# Tuning an antibody Fv against actinorhodin polyketide synthase

The target was a sequence from the actinorhodin polyketide synthase of Actinomycetes, and the binder was an antibody Fv.

Target sequence: MPGSSPFTLDHLRATLRAAAGADDISSLEGAIDDTEFVSLGYDSIALLETTSRIEREWSVSLDEQAMAAASTPRELVALVNAHLSAKTP

Starting design: VH: EVKLEESGGGLVQPGGSMKLSCAASGFTFSDYFMNWVRQSPEKGLEWVAEIFNKANDYAIYYAESVKERFTILRDDSKSSVYLQMNSLRAEDTGIYYCSRLGYDSGSRSPKGMDVWGAGTTVTVSS VL: DIQMTQSPTSLSASVGETVTITCRTSENPNAIRTWYQQKQGKSPQVLVYNIKKLADGVPSRFSGSGSGTQYSLKINSLQPEDFGTYYCQHRFFTTVTFGGGTKLEIK

Antibody residues are labelled HC (heavy chain) or LC (light chain) and numbered sequentially along each chain; all others belong to the target. Every structure and binding effect here was computed, and none was measured.

The starting design sat across the target helix containing Ser44, Ile45, Leu48 and Glu49. HC Leu101 and LC Ile32 covered Ile45, while HC Phe52 and HC Tyr61 lay against Leu48. CDR-H3 met Glu49 and Ala20, and CDR-L3 reached Glu64, Met67 and Ala68. Each round was compared with the parent sequence, the best design up to that point.

## Round 1: HC Phe52 to Tyr and HC Asp57 to Ser

These swaps were predicted to weaken binding, and the variant had no reliable pose. HC Phe52 had rested on Leu48, and HC Asp57 on Arg56. Adding a hydroxyl beside a hydrophobic patch or removing an acid beside arginine could each have been costly.

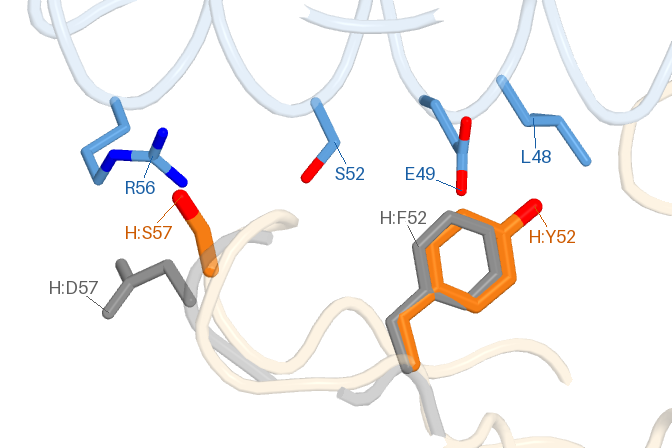
HC Phe52 to Tyr and HC Asp57 to Ser, overlaid on the parent pose near Leu48 and Arg56, with old side chains gray, new ones orange and target residues blue. Throughout, dashed lines are the polar contacts of just the one model drawn; the discussion ignores those that don't recur across predictions.

## Round 2: HC Pro110 to Ser

This swap was predicted to strengthen binding and was carried forward. In CDR-H3, proline had packed against Asp43 and Ile45, whereas serine hydrogen-bonded to Asp43 through its backbone. Proline lacks a backbone NH, so freeing that donor beside an acid plausibly helped.

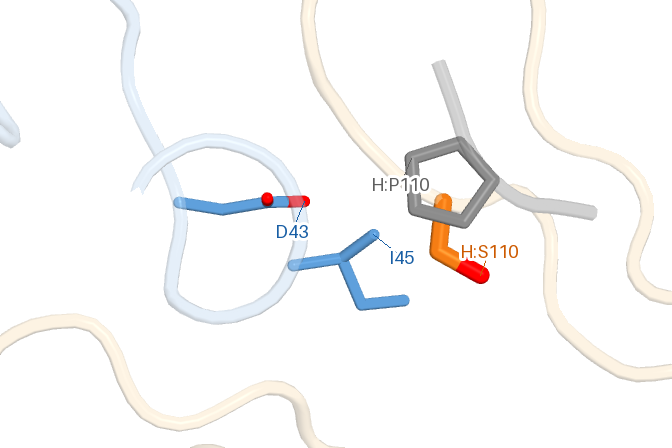
HC Pro110 to Ser beside Asp43 and Ile45.

## Round 3: HC Asp57 to Asn, HC Ser105 to Gly and LC Thr94 to Tyr

Predicted binding weakened, so the parent stayed. HC Asn57 still touched Arg56 but lacked aspartate's salt bridge. LC Tyr94 kept threonine's contact with Leu48 but lost both hydrogen bonds to Glu64. Either loss could have mattered; HC position 105 only grazed the target.

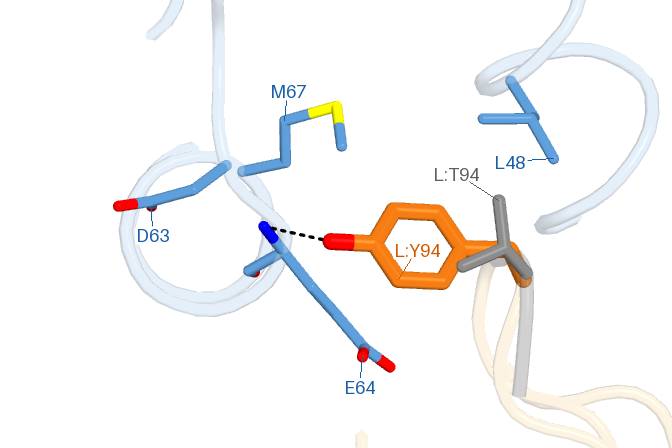
LC Thr94 to Tyr near Leu48 and Glu64.

## Round 4: LC Phe93 to Leu and LC Thr94 to Arg

This CDR-L3 pair was predicted to strengthen binding and entered the parent sequence. LC Leu93 retained phenylalanine's contacts with Ser44, Leu47, Glu64 and Met67, though not Leu48. LC Arg94 gave up threonine's side-chain hydrogen bond to Glu64 but reached Glu55 with a salt bridge. That charge pairing may have outweighed the loss of CDR-H3 hydrogen bonds, including the one from HC Ser110.

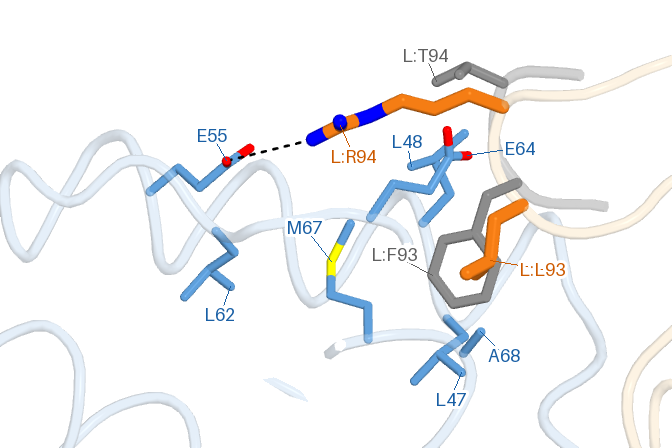
LC Phe93 to Leu and LC Thr94 to Arg near Leu47, Glu55 and Met67.

## Round 5: HC Asn56 to Ser and LC Arg94 to Gly

Binding was predicted to weaken sharply, and no dependable pose emerged. Glycine could not replace the salt bridge to Glu55, and serine may have been too short to reproduce the hydrogen bond from HC Asn56 to Glu49.

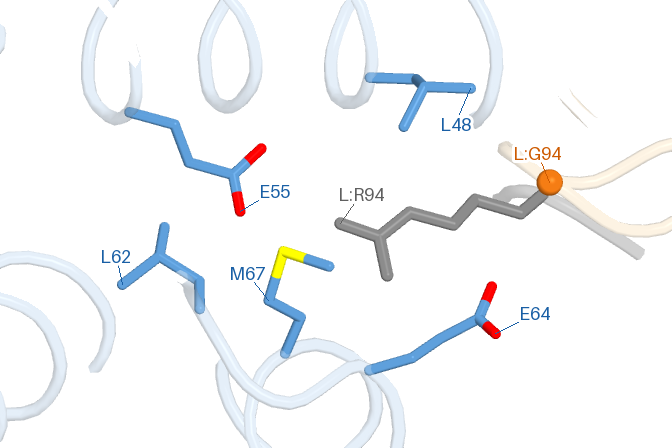
LC Arg94 to Gly, overlaid on the parent pose near Glu55 and Glu64.

## Round 6: HC Ser107 to Tyr, LC Asn30 to Leu and LC Arg94 to Asn

Together these were predicted to weaken binding greatly, leaving the pose uncertain. Leucine lacked the amide with which LC Asn30 had bonded to the Tyr42 backbone, and LC Asn94 lacked a charge for Glu55. HC Tyr107 added bulk where serine had merely brushed Ala20.

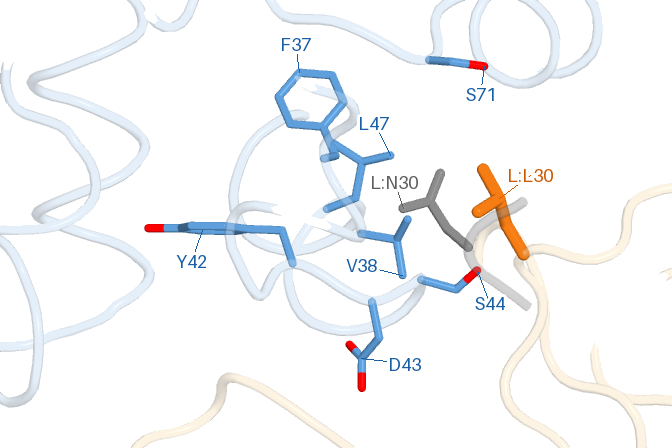
LC Asn30 to Leu, overlaid on the parent pose near Tyr42, Asp43 and Ser44.

## Round 7: LC Ile32 to Phe and LC Arg91 to Ser

The model predicted much weaker binding and could not place the variant confidently. Both original residues had packed against Ile45. Enlarging one while shortening the other may have spoiled the fit around that hydrophobic side chain.

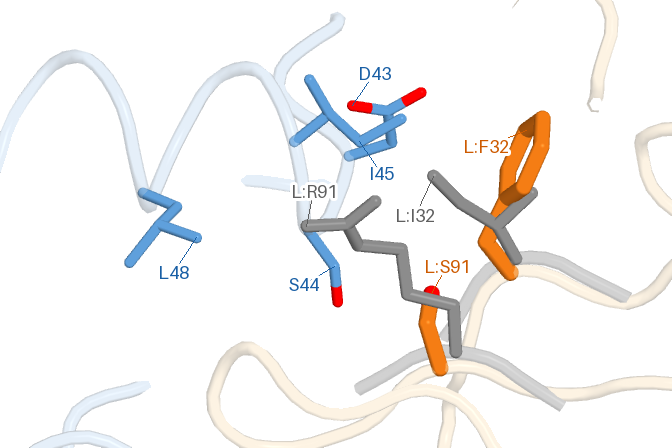
LC Ile32 to Phe and LC Arg91 to Ser, overlaid on the parent pose near Ile45.

## Round 8: HC Phe33 to Pro and LC Leu93 to Arg

A large drop in binding was predicted, with no trustworthy pose. Proline removed the CDR-H1 ring that had covered Ile45 and Glu49, and arginine put a charge where leucine had met Leu47 and Met67. Both swaps probably disturbed nonpolar packing.

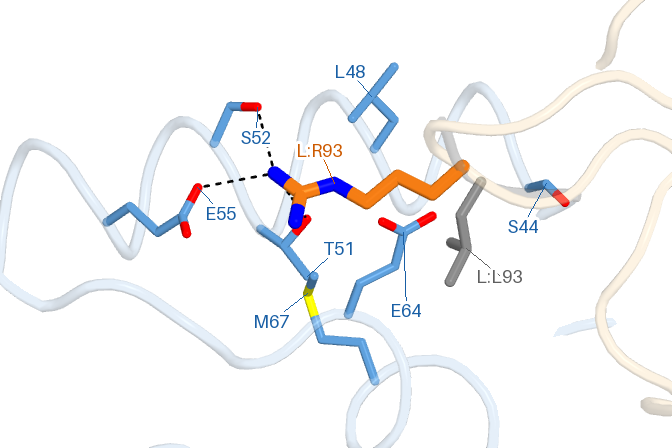
LC Leu93 to Arg near Ser44, Leu48 and Met67.

## Round 9: HC Ala59 to His, HC Ser107 to Tyr and LC Leu93 to Gln

These swaps were predicted to weaken binding severely, and the pose was unresolved. Glutamine brought polarity to the Leu47 and Met67 patch, while the HC swaps enlarged residues that had just skimmed Ser52 and Ala20. Their separate effects could not be told apart.

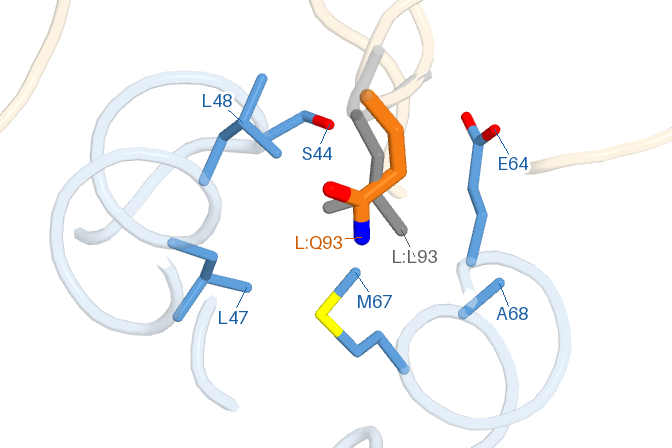
LC Leu93 to Gln near Leu47 and Met67.

## Round 10: HC Ala59 to Thr, HC Gly106 to Asn and LC Ala31 to Asn

The trio was predicted to weaken binding. All three positions had touched the target only lightly. HC Thr59 gained a hydrogen bond to Arg56, and HC Asn106 one to the Ala22 backbone. LC Asn31 added little, and its neighbour LC Asn30 lost contacts with Asp43 and Ser44, perhaps offsetting those gains.

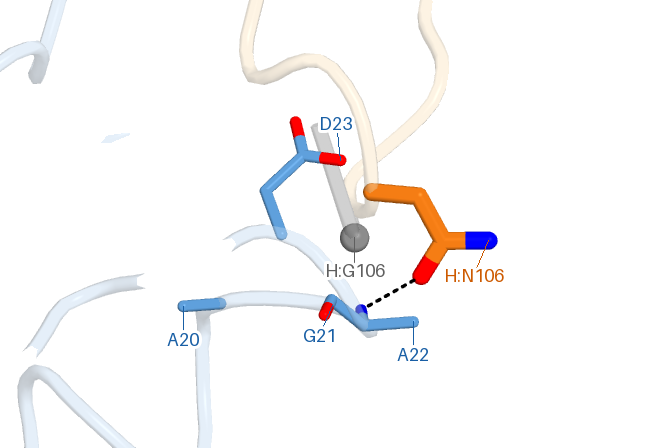
HC Gly106 to Asn beside Gly21 and Ala22.

## Round 11: HC Arg108 to Gly and LC Asn30 to Arg

Predicted binding fell steeply. HC Arg108 had lain along Ala20, Gly41, Tyr42 and Ala46, while glycine only grazed Ala20. LC Arg30 left asparagine's partners, Tyr42 to Ser44, and bonded to the backbones of Ala68 and Ala70. Loosening the hold on the Gly41 to Asp43 loop from both sides was the likely cost.

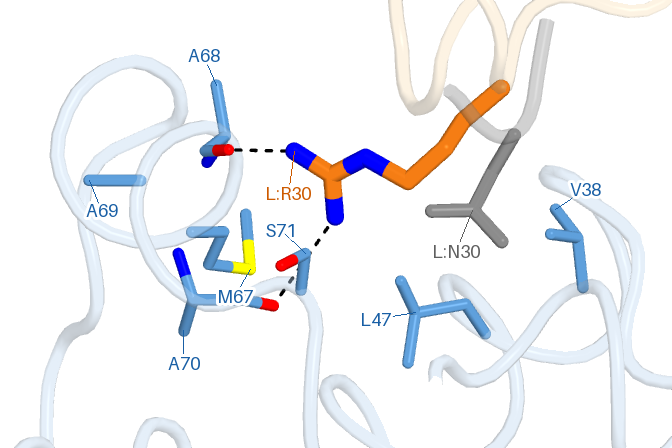
LC Asn30 to Arg near Val38, Ala68 and Ala70.

## Round 12: LC Pro29 to Gln and LC Leu93 to Arg

This pair was predicted to weaken binding. LC Gln29 made no stable contact where proline had brushed Val38. LC Arg93 bonded to the Met67 and Ala70 backbones but lost leucine's packing on Glu64 and Met67, apparently a poor trade. The pose survived, hinting that HC Pro33 had contributed to the larger drop in round 8.

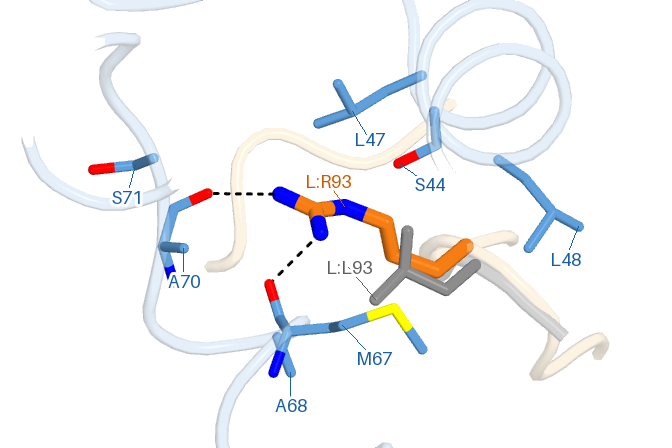
LC Leu93 to Arg near Leu47, Met67 and Ala70.

## Round 13: HC Gly106 to Thr, LC Arg91 to Met and LC Thr95 to Leu

Far weaker binding was predicted, without a credible pose. LC Arg91 had packed on Ile45, while HC Gly106 and LC Thr95 had lain loosely by Ala20 and Glu64, respectively. Methionine could in principle cover Ile45 too, so the contacts offered no clear explanation.

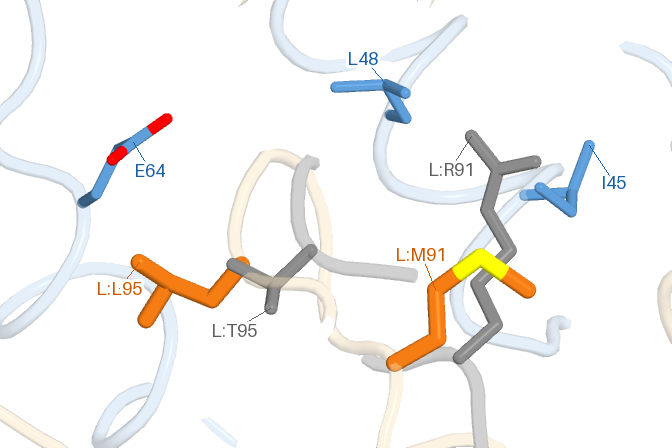
LC Arg91 to Met and LC Thr95 to Leu near Ile45 and Glu64.

## Round 14: LC Arg94 to Tyr

This swap alone was predicted to weaken binding greatly. Tyrosine still packed on Leu48 and Glu64, but the Glu55 salt bridge and the backbone hydrogen bond to Glu64 disappeared, as did some HC contacts with Leu48 and Glu49. Packing seemed unable to replace arginine's polar contacts, consistent with rounds 5 and 6.

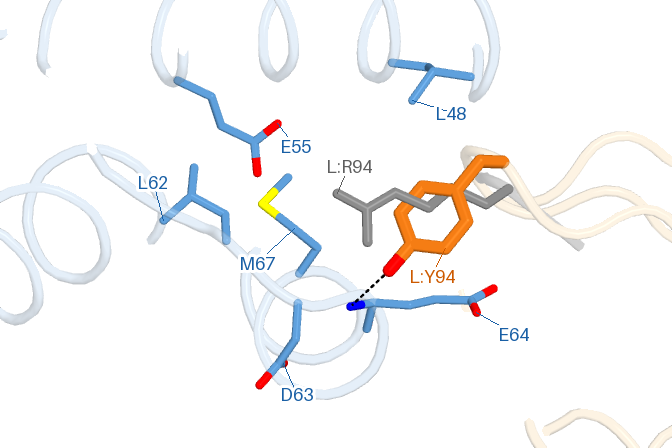
LC Arg94 to Tyr near Leu48, Glu55 and Glu64.

## Round 15: HC Asn56 to Asp and LC Pro29 to Met

Binding was predicted to strengthen, and both swaps were kept. In CDR-H2, HC Asp56 exchanged asparagine's hydrogen bond to Glu49 for a salt bridge with Arg53. That bridge may have outweighed both repulsion from Glu49 and contacts lost by LC Asn30. LC Met29 had no lasting target contact, though an indirect effect remained possible.

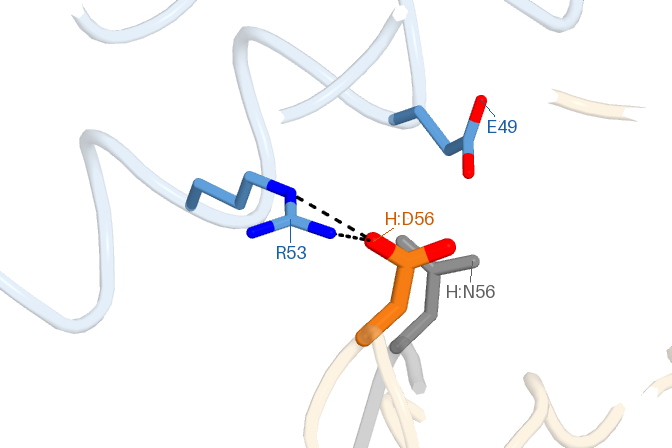
HC Asn56 to Asp beside Glu49 and Arg53.

## Round 16: HC Ser105 to Gly and LC Leu93 to Phe

These swaps were predicted to weaken binding. Phenylalanine contacted the same residues as leucine, but glycine removed the hydrogen bond from HC Ser105 to Glu49. CDR-H3 also gained contacts with Asp43 while losing those with Ala46, so the cost may have arisen in that loop.

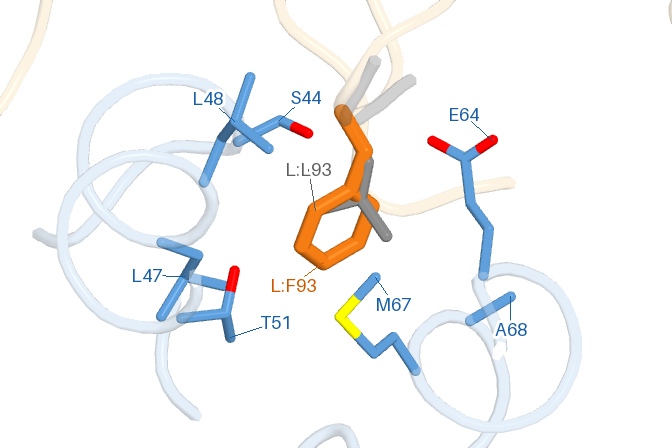
LC Leu93 to Phe near Leu47, Leu48 and Met67.

## Round 17: HC Asp104 to Gly, HC Arg108 to Lys and LC Lys52 to Asn

Stronger binding was predicted, making this the new parent sequence. HC Lys108 lost arginine's salt bridge to Asp24 but stayed against Leu40 to Tyr42, adding a hydrogen bond to Ser27 and a backbone pairing with Asp43. HC Ser110 regained its bond to Asp43. HC Gly104, now just touching Ala20, removed an acid facing an acidic target and may have let the loop settle. LC position 52 made no steady contact before or after.

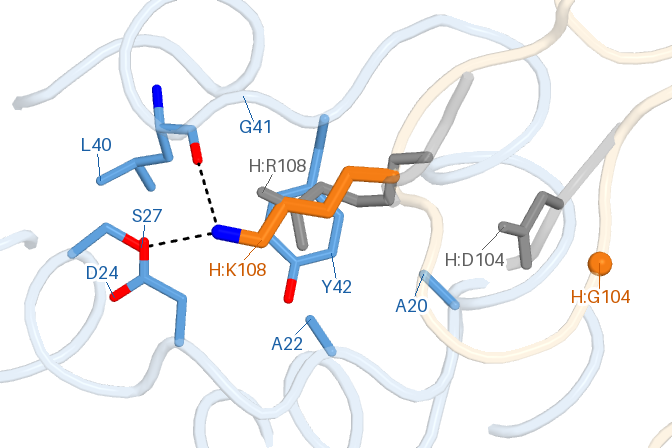
HC Arg108 to Lys and HC Asp104 to Gly near Ala20, Ser27 and Tyr42.

## Round 18: HC Ala59 to Thr and LC Phe92 to Leu

The pair was predicted to weaken binding and was not kept. LC Leu92 touched Ala68 as phenylalanine had, and HC Thr59 only skimmed Ser52 and Arg56. HC Tyr61 lost a hydrogen bond to Ser52 while HC Lys108 gained a salt bridge to Asp24, leaving the cause unclear.

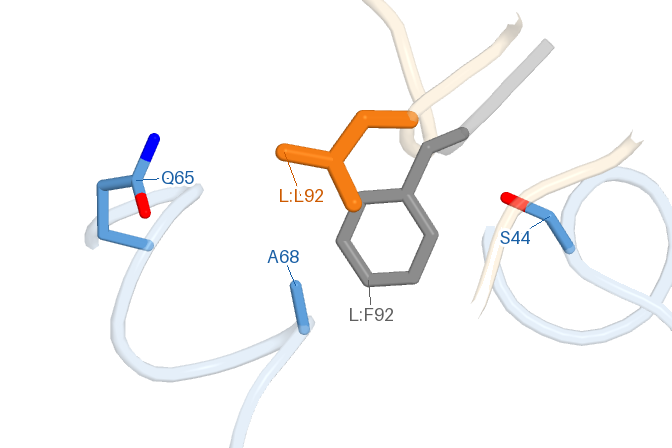
LC Phe92 to Leu near Ala68.

## The resulting design

The best design came from round 17 and also carried the swaps of rounds 2, 4 and 15. It was predicted to bind far more strongly than the start, with a confidently modelled interface.

Final design: VH: EVKLEESGGGLVQPGGSMKLSCAASGFTFSDYFMNWVRQSPEKGLEWVAEIFNKADDYAIYYAESVKERFTILRDDSKSSVYLQMNSLRAEDTGIYYCSRLGYGSGSKSSKGMDVWGAGTTVTVSS VL: DIQMTQSPTSLSASVGETVTITCRTSENMNAIRTWYQQKQGKSPQVLVYNINKLADGVPSRFSGSGSGTQYSLKINSLQPEDFGTYYCQHRFLRTVTFGGGTKLEIK

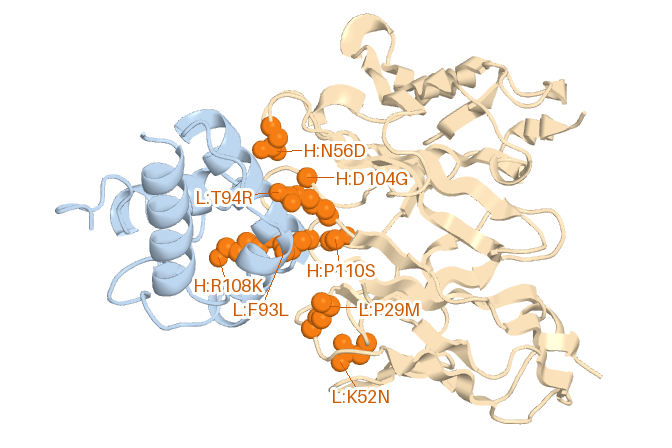
The final complex, with the target pale blue, the binder pale orange and side chains that differ from the start as orange spheres.

## What this target wants from a binder

The predictions favored a nonpolar centre. HC Phe33, HC Phe52, HC Tyr61, HC Leu101, HC Tyr103 and LC Ile32 covered Ile45 and Leu48, joined by LC Arg91, while LC Leu93 met Leu47 and Met67.

Around that centre they favored matched charges and hydrogen bonds: arginine at LC 94 for Glu55, aspartates at HC 56 and 57 for Arg53 and Arg56, a long basic side chain at HC 108 along Leu40 to Tyr42, and serine rather than proline at HC 110 beside Asp43. Only the preferences at LC 94 and HC 110 were tested by single swaps.

The predictions argued against removing the charge at LC 94 and, less directly, against polar residues at LC 93, glycine at HC 108, bulk at HC 107 and reshaping the residues around Ile45. New hydrogen bonds at the rim did not ensure stronger predicted binding when established contacts were lost.